Mutations in a nanobody designed against the copper chaperone CopZ

The target was CopZ, a small bacterial protein that carries copper ions. The site comprised one face of a helix, the loop after it and the neighbouring β-strands.

Target sequence: MATNLVLQVEGMSCNHCVNAVETAVRDLNGADAVKVNLEAGTVEVDYNENLVNDQEIKDAIEEQGYDVK

Starting nanobody (VHH): QVQLVESGGGLVQAGDSLRLSCAASGRSVSDLNMAWFRQAPGKEREFVAAIDGFYGTTYYADSVRGRFTISKDNAKNTVNLRMNSLKSEDTAIYYCAATDWTFKDGGGRESYYDYWGQGTQVTVSS

Computed backbone of the complex, before any changes:
């Protein structure tokens, strides 16, 4: 069963930033789908909570250099 | 805001090749994840192939792997499906679709696709 998470993320300013975040999150084991809205500054993730949790998703985004609120 | 128009469908013989094209407008194909789906009479729509907009990584259903090639042309803003060694079971309406979602392994479920073309009929006679 997929769980949906929407995160507010600061510092994303261009399509390369968006692609880096998408790749980092989708490569997590259990992250099934990810959508970044650059204008809203959001990252939406559908994930399997048995395989990955919200903190691991936040950490992956922050490792790319962006602040998750 | 995204329009997709498929072309290239038709009637061919088993073993023939056919090339489908999907012209996108409103957005660049480099910013979208694009896929082809197909629906045979009496069946549910099924995934055929997908191409990642940014990296260009391709994914294929097992039934078409090695026979179909998905590609994009950023200059023409199109996504193409080259279909070789066609079989009667490839007969279907082929739909081009696009999404802002990115998936781990493949094109994702069709429910993630917000933008769809009208479809183009491919008929393979034996």

All structures and outcomes were computed from predicted models of the interface, and none was measured. Numbering is sequential along each chain; residues cited below 50 are the target's, and those above are the binder's. In each round a script mutated the baseline, the best design so far, and mutations were carried forward only where stated.

Round 1. Phenylalanine 54 was changed to tryptophan and tyrosine 112 to proline. Phe54, in CDR2, had rested against target His16 and Asn19, while Tyr112, in CDR3, had touched Ala33 and hydrogen-bonded to Asp46. Once these mutations were introduced, the nanobody became a much weaker predicted binder. It could not be placed reliably on the target. Proline lacks a hydroxyl and constrains the backbone, and tryptophan needs more room, so either could have been responsible.

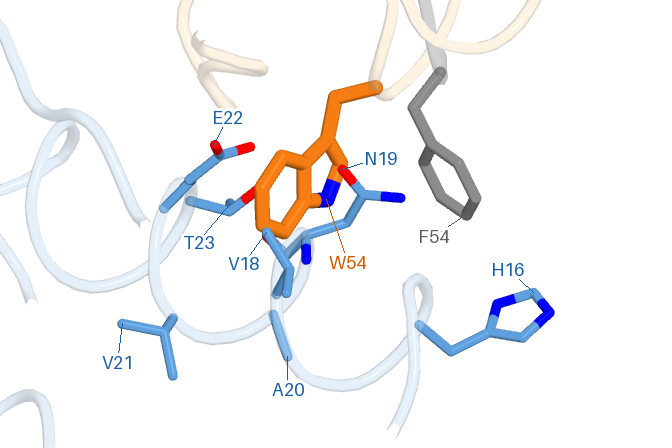
Phenylalanine 54 to tryptophan, overlaid on the baseline pose near target His16 and Asn19, with the old side chain gray, the new one orange and target residues blue. These views use one predicted model apiece and draw its polar contacts as dashes; some don't hold up in repeat predictions, and the text doesn't count them.

Round 2. The mutations were aspartate 52 to glutamate, tyrosine 55 to arginine and lysine 104 to arginine. In CDR2, Asp52 had formed a salt bridge with target Arg26, and Tyr55 a hydrogen bond with Thr23. Lys104, in CDR3, had hydrogen-bonded to the Arg26 and Asp27 backbone. Together the mutations were predicted to improve binding, and the variant became the baseline. Glu52 kept the salt bridge, while Arg104 kept the lysine's bonds and added packing and a backbone-to-backbone hydrogen bond with Asp32. These additions may have outweighed the positive charge that Arg55 placed near Arg26.

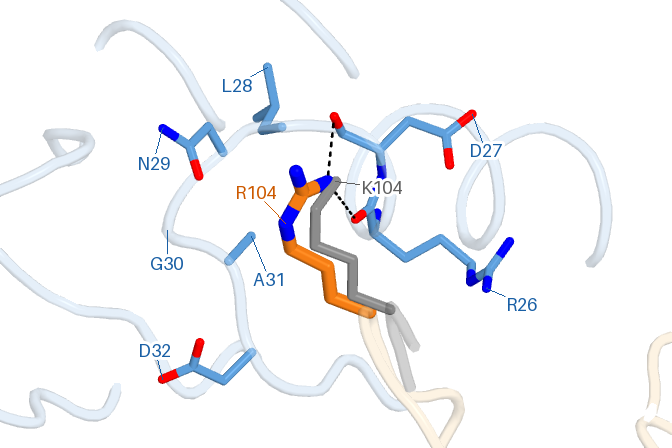
Lysine 104 to arginine, beside target Arg26, Asp27 and Asp32.

Round 3. Tyrosine 59 became threonine, threonine 102 valine and phenylalanine 103 leucine. Tyr59, in CDR2, had only grazed target Arg26. In CDR3, Thr102 had hydrogen-bonded to Glu22 and the Val34 backbone and touched Arg26; Phe103 had lain against Ala33, its backbone bonded to Arg26. The variant was predicted to bind more weakly than the baseline. Thr59 made no lasting contact, Val102 retained the Val34 bond but merely packed against Glu22, and Leu103 kept only Ala33. Arg104 also lost its Asp27 bond, suggesting a slightly unsettled CDR3.

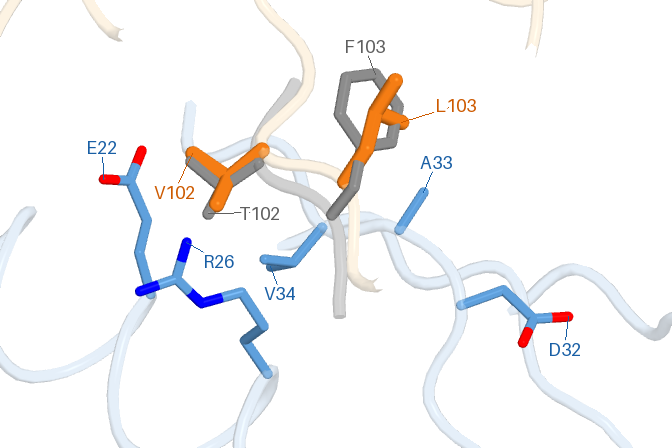
Threonine 102 to valine and phenylalanine 103 to leucine, near target Glu22, Arg26, Ala33 and Val34.

Round 4. The mutations were phenylalanine 103 to leucine, arginine 104 to tyrosine and tyrosine 112 to aspartate. The old residues had engaged target Arg26, Asp27, Asp32, Ala33 and Asp46. With these in place, the binder fell far below the baseline in predicted binding. No dependable pose emerged. One possible cause was repulsion between Asp112 and target Asp46, replacing a hydrogen bond.

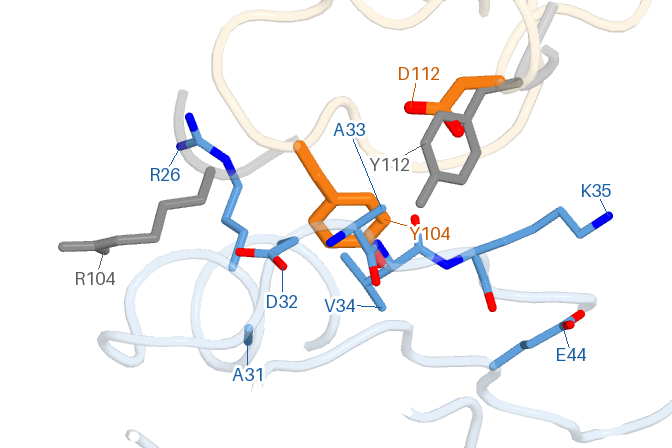
Arginine 104 to tyrosine and tyrosine 112 to aspartate, overlaid on the baseline pose near target Arg26, Asp32 and Ala33.

Round 5. Phenylalanine 54 was changed to tyrosine and tryptophan 101 to glutamine. Phe54 had touched target Asn19, and Trp101, in CDR3, had spread across strand residues Ala33, Val34, Lys35, Glu44 and Asp46. With both introduced, the nanobody became a far weaker predicted binder. Its position on the target was unresolved. Glutamine probably could not cover the strands as the broad indole ring had, although that mutation was not tested alone.

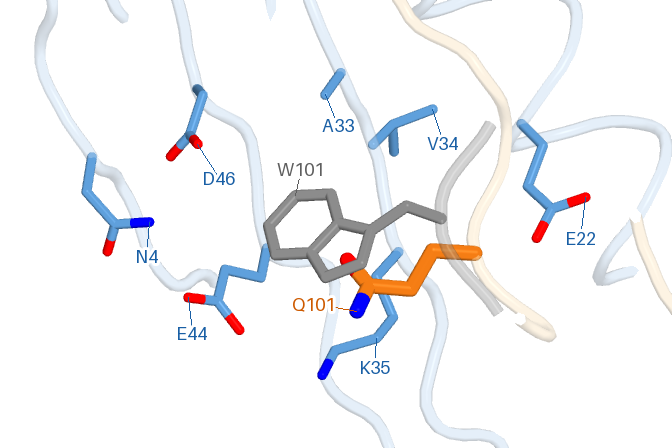
Tryptophan 101 to glutamine, overlaid on the baseline pose near target Ala33, Val34, Lys35, Glu44 and Asp46.

Round 6. Arginine 55 became histidine and tyrosine 59 leucine. Both old residues had been near target Arg26, the first bringing a like charge and the second a faint contact. The pair was predicted to impair binding. His55 only brushed Thr23 and Arg26, and Leu59 had no persistent contact. Relieving the repulsion was apparently not enough, and the contacts did not explain the decline.

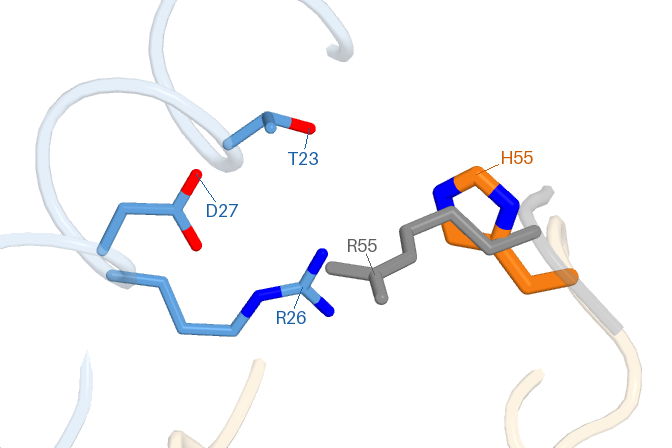
Arginine 55 to histidine, near target Thr23, Arg26 and Asp27.

Round 7. Tyrosine 59 to leucine was paired with arginine 104 to tyrosine. Tyr59 had skimmed target Arg26, and Arg104 had bonded to the backbone of Arg26, Asp27 and Asp32. Against the baseline, the variant was predicted to bind much more weakly. Leu59 again made no stable contact. Tyr104 kept the Asp32 bond, reached the Glu22 backbone and packed widely, including against Val25 and Val34, but lost the Arg26 and Asp27 bonds. Thr102 also left Arg26. Broader packing seemed a poor substitute for hydrogen bonds at the helix end.

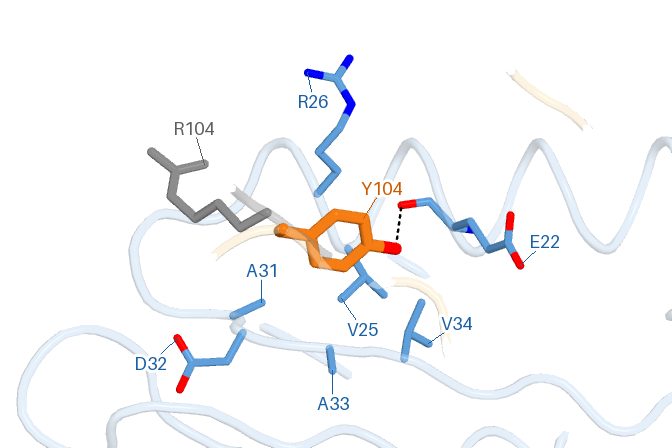
Arginine 104 to tyrosine, among target Glu22, Val25, Arg26, Asp32 and Val34.

Round 8. The mutations were tyrosine 59 to glutamate and phenylalanine 103 to tyrosine. Both old residues had contacted target Arg26, and Phe103 also Ala33. With these in place, the binder underperformed the baseline in the prediction. Glu59 formed no lasting salt bridge, and Tyr103 retained only Ala33. Phe54 gained contacts with Asn15 and Val18, but Arg104 lost Asp27 and Tyr112 lost Ala33 and Asp46, suggesting an unfavorable shift of the whole binder.

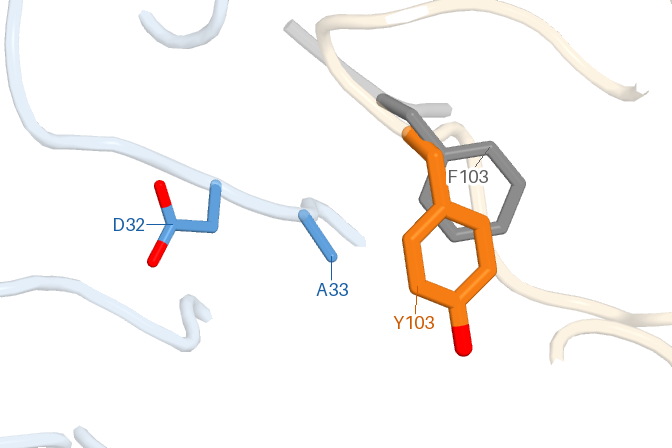
Phenylalanine 103 to tyrosine, beside target Asp32 and Ala33.

Round 9. Arginine 55 was changed back to tyrosine, and threonine 102 to leucine. Arg55 had sat near target Arg26, and Thr102 had touched Arg26 and hydrogen-bonded to Glu22 and the Val34 backbone. Once both were introduced, the nanobody became a tighter predicted binder and the new baseline. Tyr55 hydrogen-bonded to Glu22, Thr23 and the Asn19 backbone. Leu102 kept the Val34 bond and packed against Glu22 and Arg26. The gain plausibly came from replacing repulsion with hydrogen bonds while leucine covered the nonpolar stems of two charged side chains.

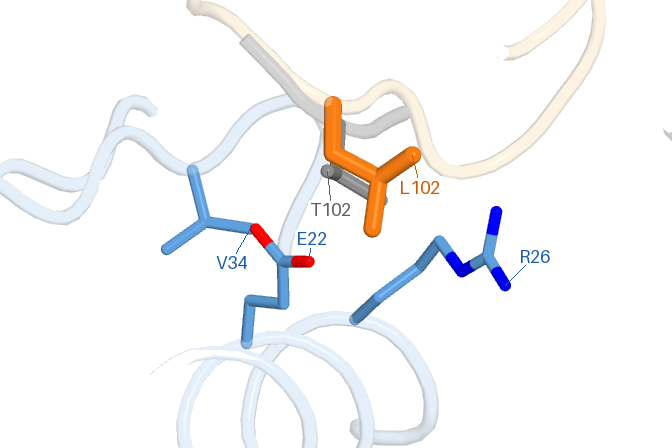
Threonine 102 to leucine, near target Glu22, Arg26 and Val34.

Round 10. Phenylalanine 54 became leucine, tyrosine 59 isoleucine and phenylalanine 103 methionine. The three aromatic residues had touched target Asn19, Arg26 and Ala33. The mutations impaired predicted binding. Leu54 still met Asn19, but Ile59 had no consistent contact and Met103 only glancing ones, while Tyr55 lost its bonds to Asn19 and Thr23. The rings may have helped hold neighbouring residues in position.

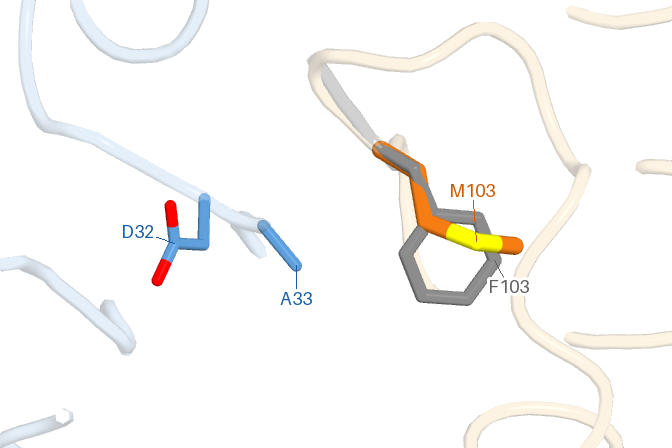
Phenylalanine 103 to methionine, beside target Asp32 and Ala33.

Round 11. The mutations were glutamate 52 to leucine, phenylalanine 103 to tyrosine and tyrosine 112 to methionine. Glu52 had paired with target Arg26, Phe103 had contacted Arg26 and Ala33, and Tyr112 had touched Ala33 and bonded to Asp46. The variant was expected to bind far more weakly than the baseline. No reliable arrangement was found, perhaps because leucine and methionine could replace neither the salt bridge nor the hydroxyl bond.

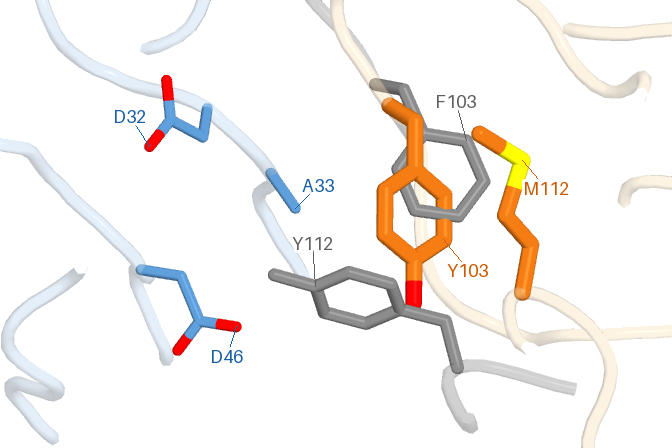
Phenylalanine 103 to tyrosine and tyrosine 112 to methionine, near target Asp32, Ala33 and Asp46.

Round 12. Tyrosine 59 was changed to tryptophan and tryptophan 101 to arginine. Tyr59 had lightly touched target Arg26, and Trp101 had covered the strands. With these in place, the binder greatly underperformed the baseline in predicted binding. Its placement was uncertain. Although Glu44 and Asp46 offered negative charge, this patch may have needed a flat ring more than a complementary charge, consistent with round 5.

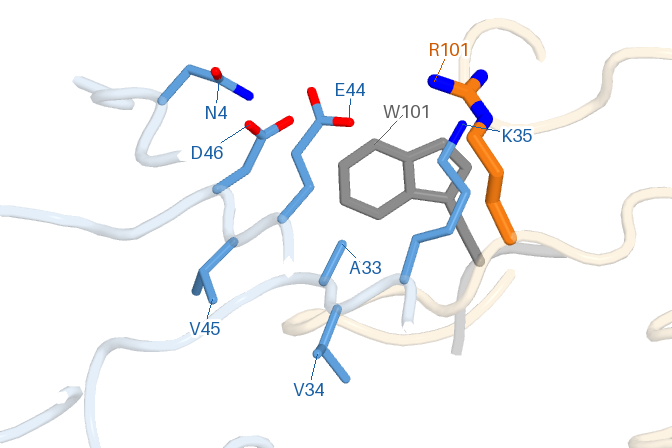
Tryptophan 101 to arginine, overlaid on the baseline pose near target Lys35, Glu44 and Asp46.

Round 13. Leucine 102 became alanine and arginine 104 leucine. Leu102 had packed against target Glu22 and Arg26. Arg104 had bonded to the backbone of Arg26, Asp27, Leu28 and Asp32 and touched Ala31. Once these were introduced, the nanobody became a much weaker predicted binder. Ala102 no longer reached Arg26, and Leu104 packed against Arg26 and Asp32 without side-chain hydrogen bonds. The backbone bonds to Val34 and Asp32 survived and Arg109 gained a salt bridge with Asp32, but these apparently could not compensate.

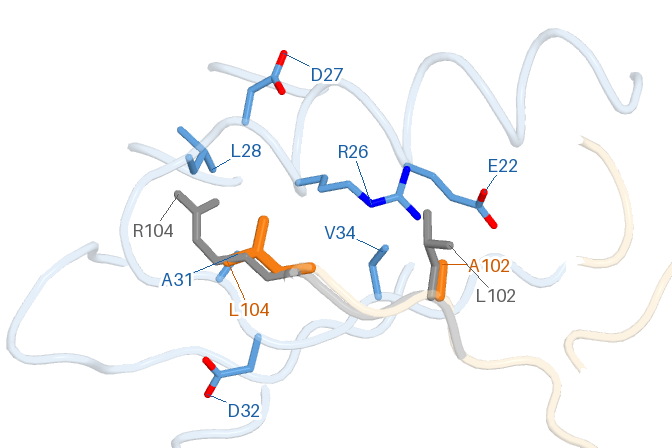
Leucine 102 to alanine and arginine 104 to leucine, near target Glu22, Arg26, Asp27, Leu28 and Asp32.

Round 14. The mutations were tyrosine 55 to threonine, phenylalanine 103 to glycine and tyrosine 112 to phenylalanine. Tyr55 had bonded to target Asn19, Glu22 and Thr23, Phe103 had contacted Arg26 and Ala33, and Tyr112 had bonded to Asp46. Together the mutations were predicted to impair binding severely. The model settled on no credible pose. Threonine's short reach, glycine's flexibility and phenylalanine's missing hydroxyl could each have contributed.

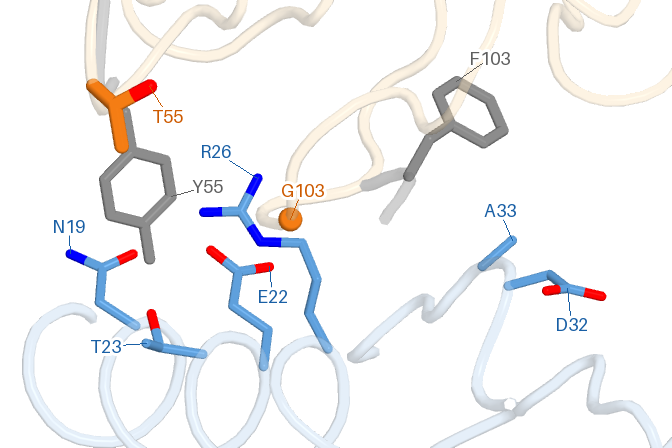
Phenylalanine 103 to glycine and tyrosine 55 to threonine, overlaid on the baseline pose near target Asn19, Glu22, Thr23 and Ala33.

Round 15. Phenylalanine 54 became isoleucine, leucine 102 lysine and arginine 104 serine. Phe54 had touched target Asn19, Leu102 had touched Glu22 and Arg26, and Arg104 had bonded along the helix end and loop. The variant's predicted binding was far weaker than the baseline's. Salt bridges appeared from Lys102 to Glu22 and from Asp114 to Lys35, and Ser104 bonded to the Arg26, Ala31 and Asp32 backbone. However, Ser104 missed Asp27 and Leu28, Lys102 left Arg26, Ile54 scarcely met Asn19, and Tyr55 lost its Asn19 and Thr23 bonds. These losses probably outweighed the new charge pairs.

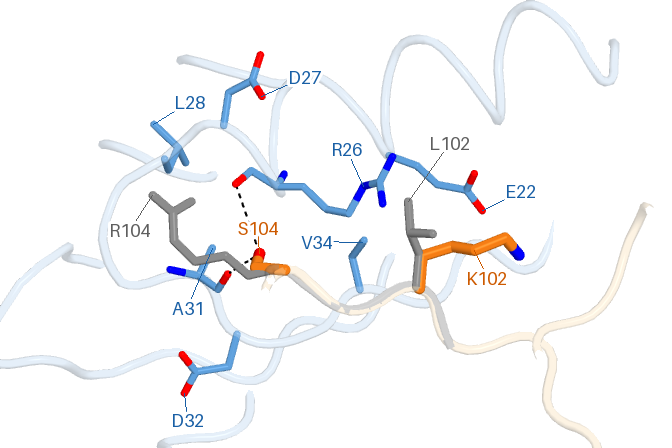
Arginine 104 to serine and leucine 102 to lysine, near target Glu22, Arg26, Ala31 and Asp32.

Round 16. Tyrosine 59 was changed to tryptophan and tyrosine 112 to asparagine. Tyr59 had grazed target Arg26, and Tyr112 had packed against Ala33 and Asp46, hydrogen-bonding to the latter. With both in place, the binder fell far short of the baseline in the prediction. Its pose could not be established. Asparagine can donate hydrogen bonds but may have been too short, and Trp59, shared with round 12, could also have interfered.

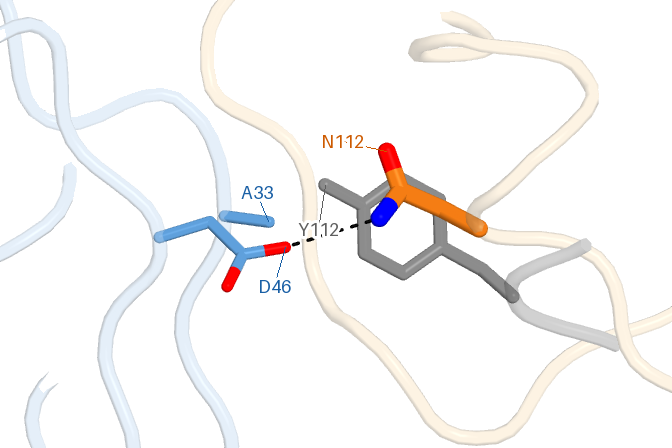
Tyrosine 112 to asparagine, near target Ala33 and Asp46.

Round 17. The mutations were glutamate 52 to valine, tyrosine 59 to isoleucine and tyrosine 112 to glycine. Glu52 and Tyr59 had contacted target Arg26, and Tyr112 had contacted Ala33 and Asp46. Once these were introduced, the nanobody became a much weaker predicted binder. It again lacked a trustworthy pose, possibly because, as in round 11, polar anchors on both helix and strand were removed.

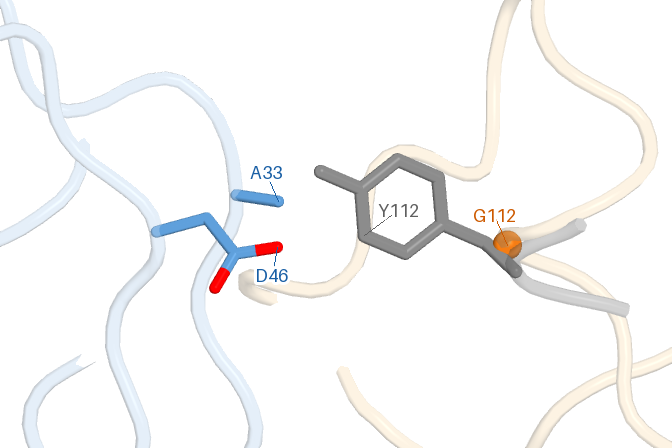
Tyrosine 112 to glycine, overlaid on the baseline pose near target Ala33 and Asp46.

The best design overall came from round 9 and was predicted to bind better than the start, with moderate confidence in the modelled interface. Its net mutations were aspartate 52 to glutamate, threonine 102 to leucine and lysine 104 to arginine.

Final sequence: QVQLVESGGGLVQAGDSLRLSCAASGRSVSDLNMAWFRQAPGKEREFVAAIEGFYGTTYYADSVRGRFTISKDNAKNTVNLRMNSLKSEDTAIYYCAATDWLFRDGGGRESYYDYWGQGTQVTVSS

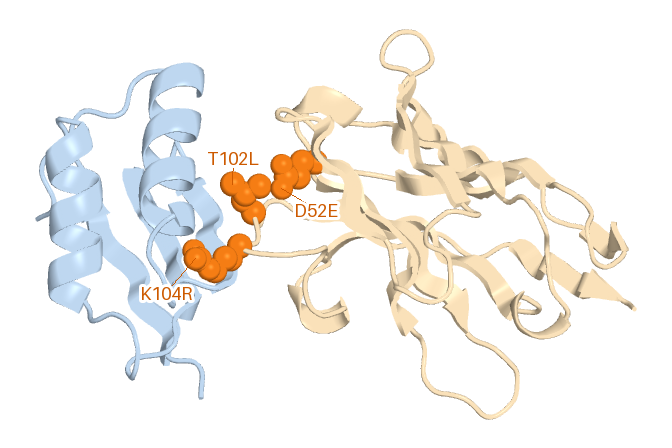
The final complex, with the target pale blue, the binder pale orange and side chains differing from the start as orange spheres.

Because no mutation was tested alone, the preferences of individual positions remain inferences. On the target's helix, the predictions favored an acidic residue at binder position 52 for Arg26, tyrosine at 55 for hydrogen bonds to Asn19, Glu22 and Thr23, and leucine at 102 against Glu22 and Arg26. At the helix end they favored arginine at 104, a long donor that reached several backbone groups. On the strands they favored tryptophan at 101 for broad coverage, tyrosine at 112 for Asp46, and backbone pairing of 102 with Val34 and 104 with Asp32. They also favored retaining Phe54, Tyr59 and Phe103, although Tyr59 made little direct contact. They argued against nonpolar residues at 52, small or uncharged ones at 104, any tested replacement of Trp101 or Tyr112, and new salt bridges gained at the expense of existing packing and hydrogen bonds.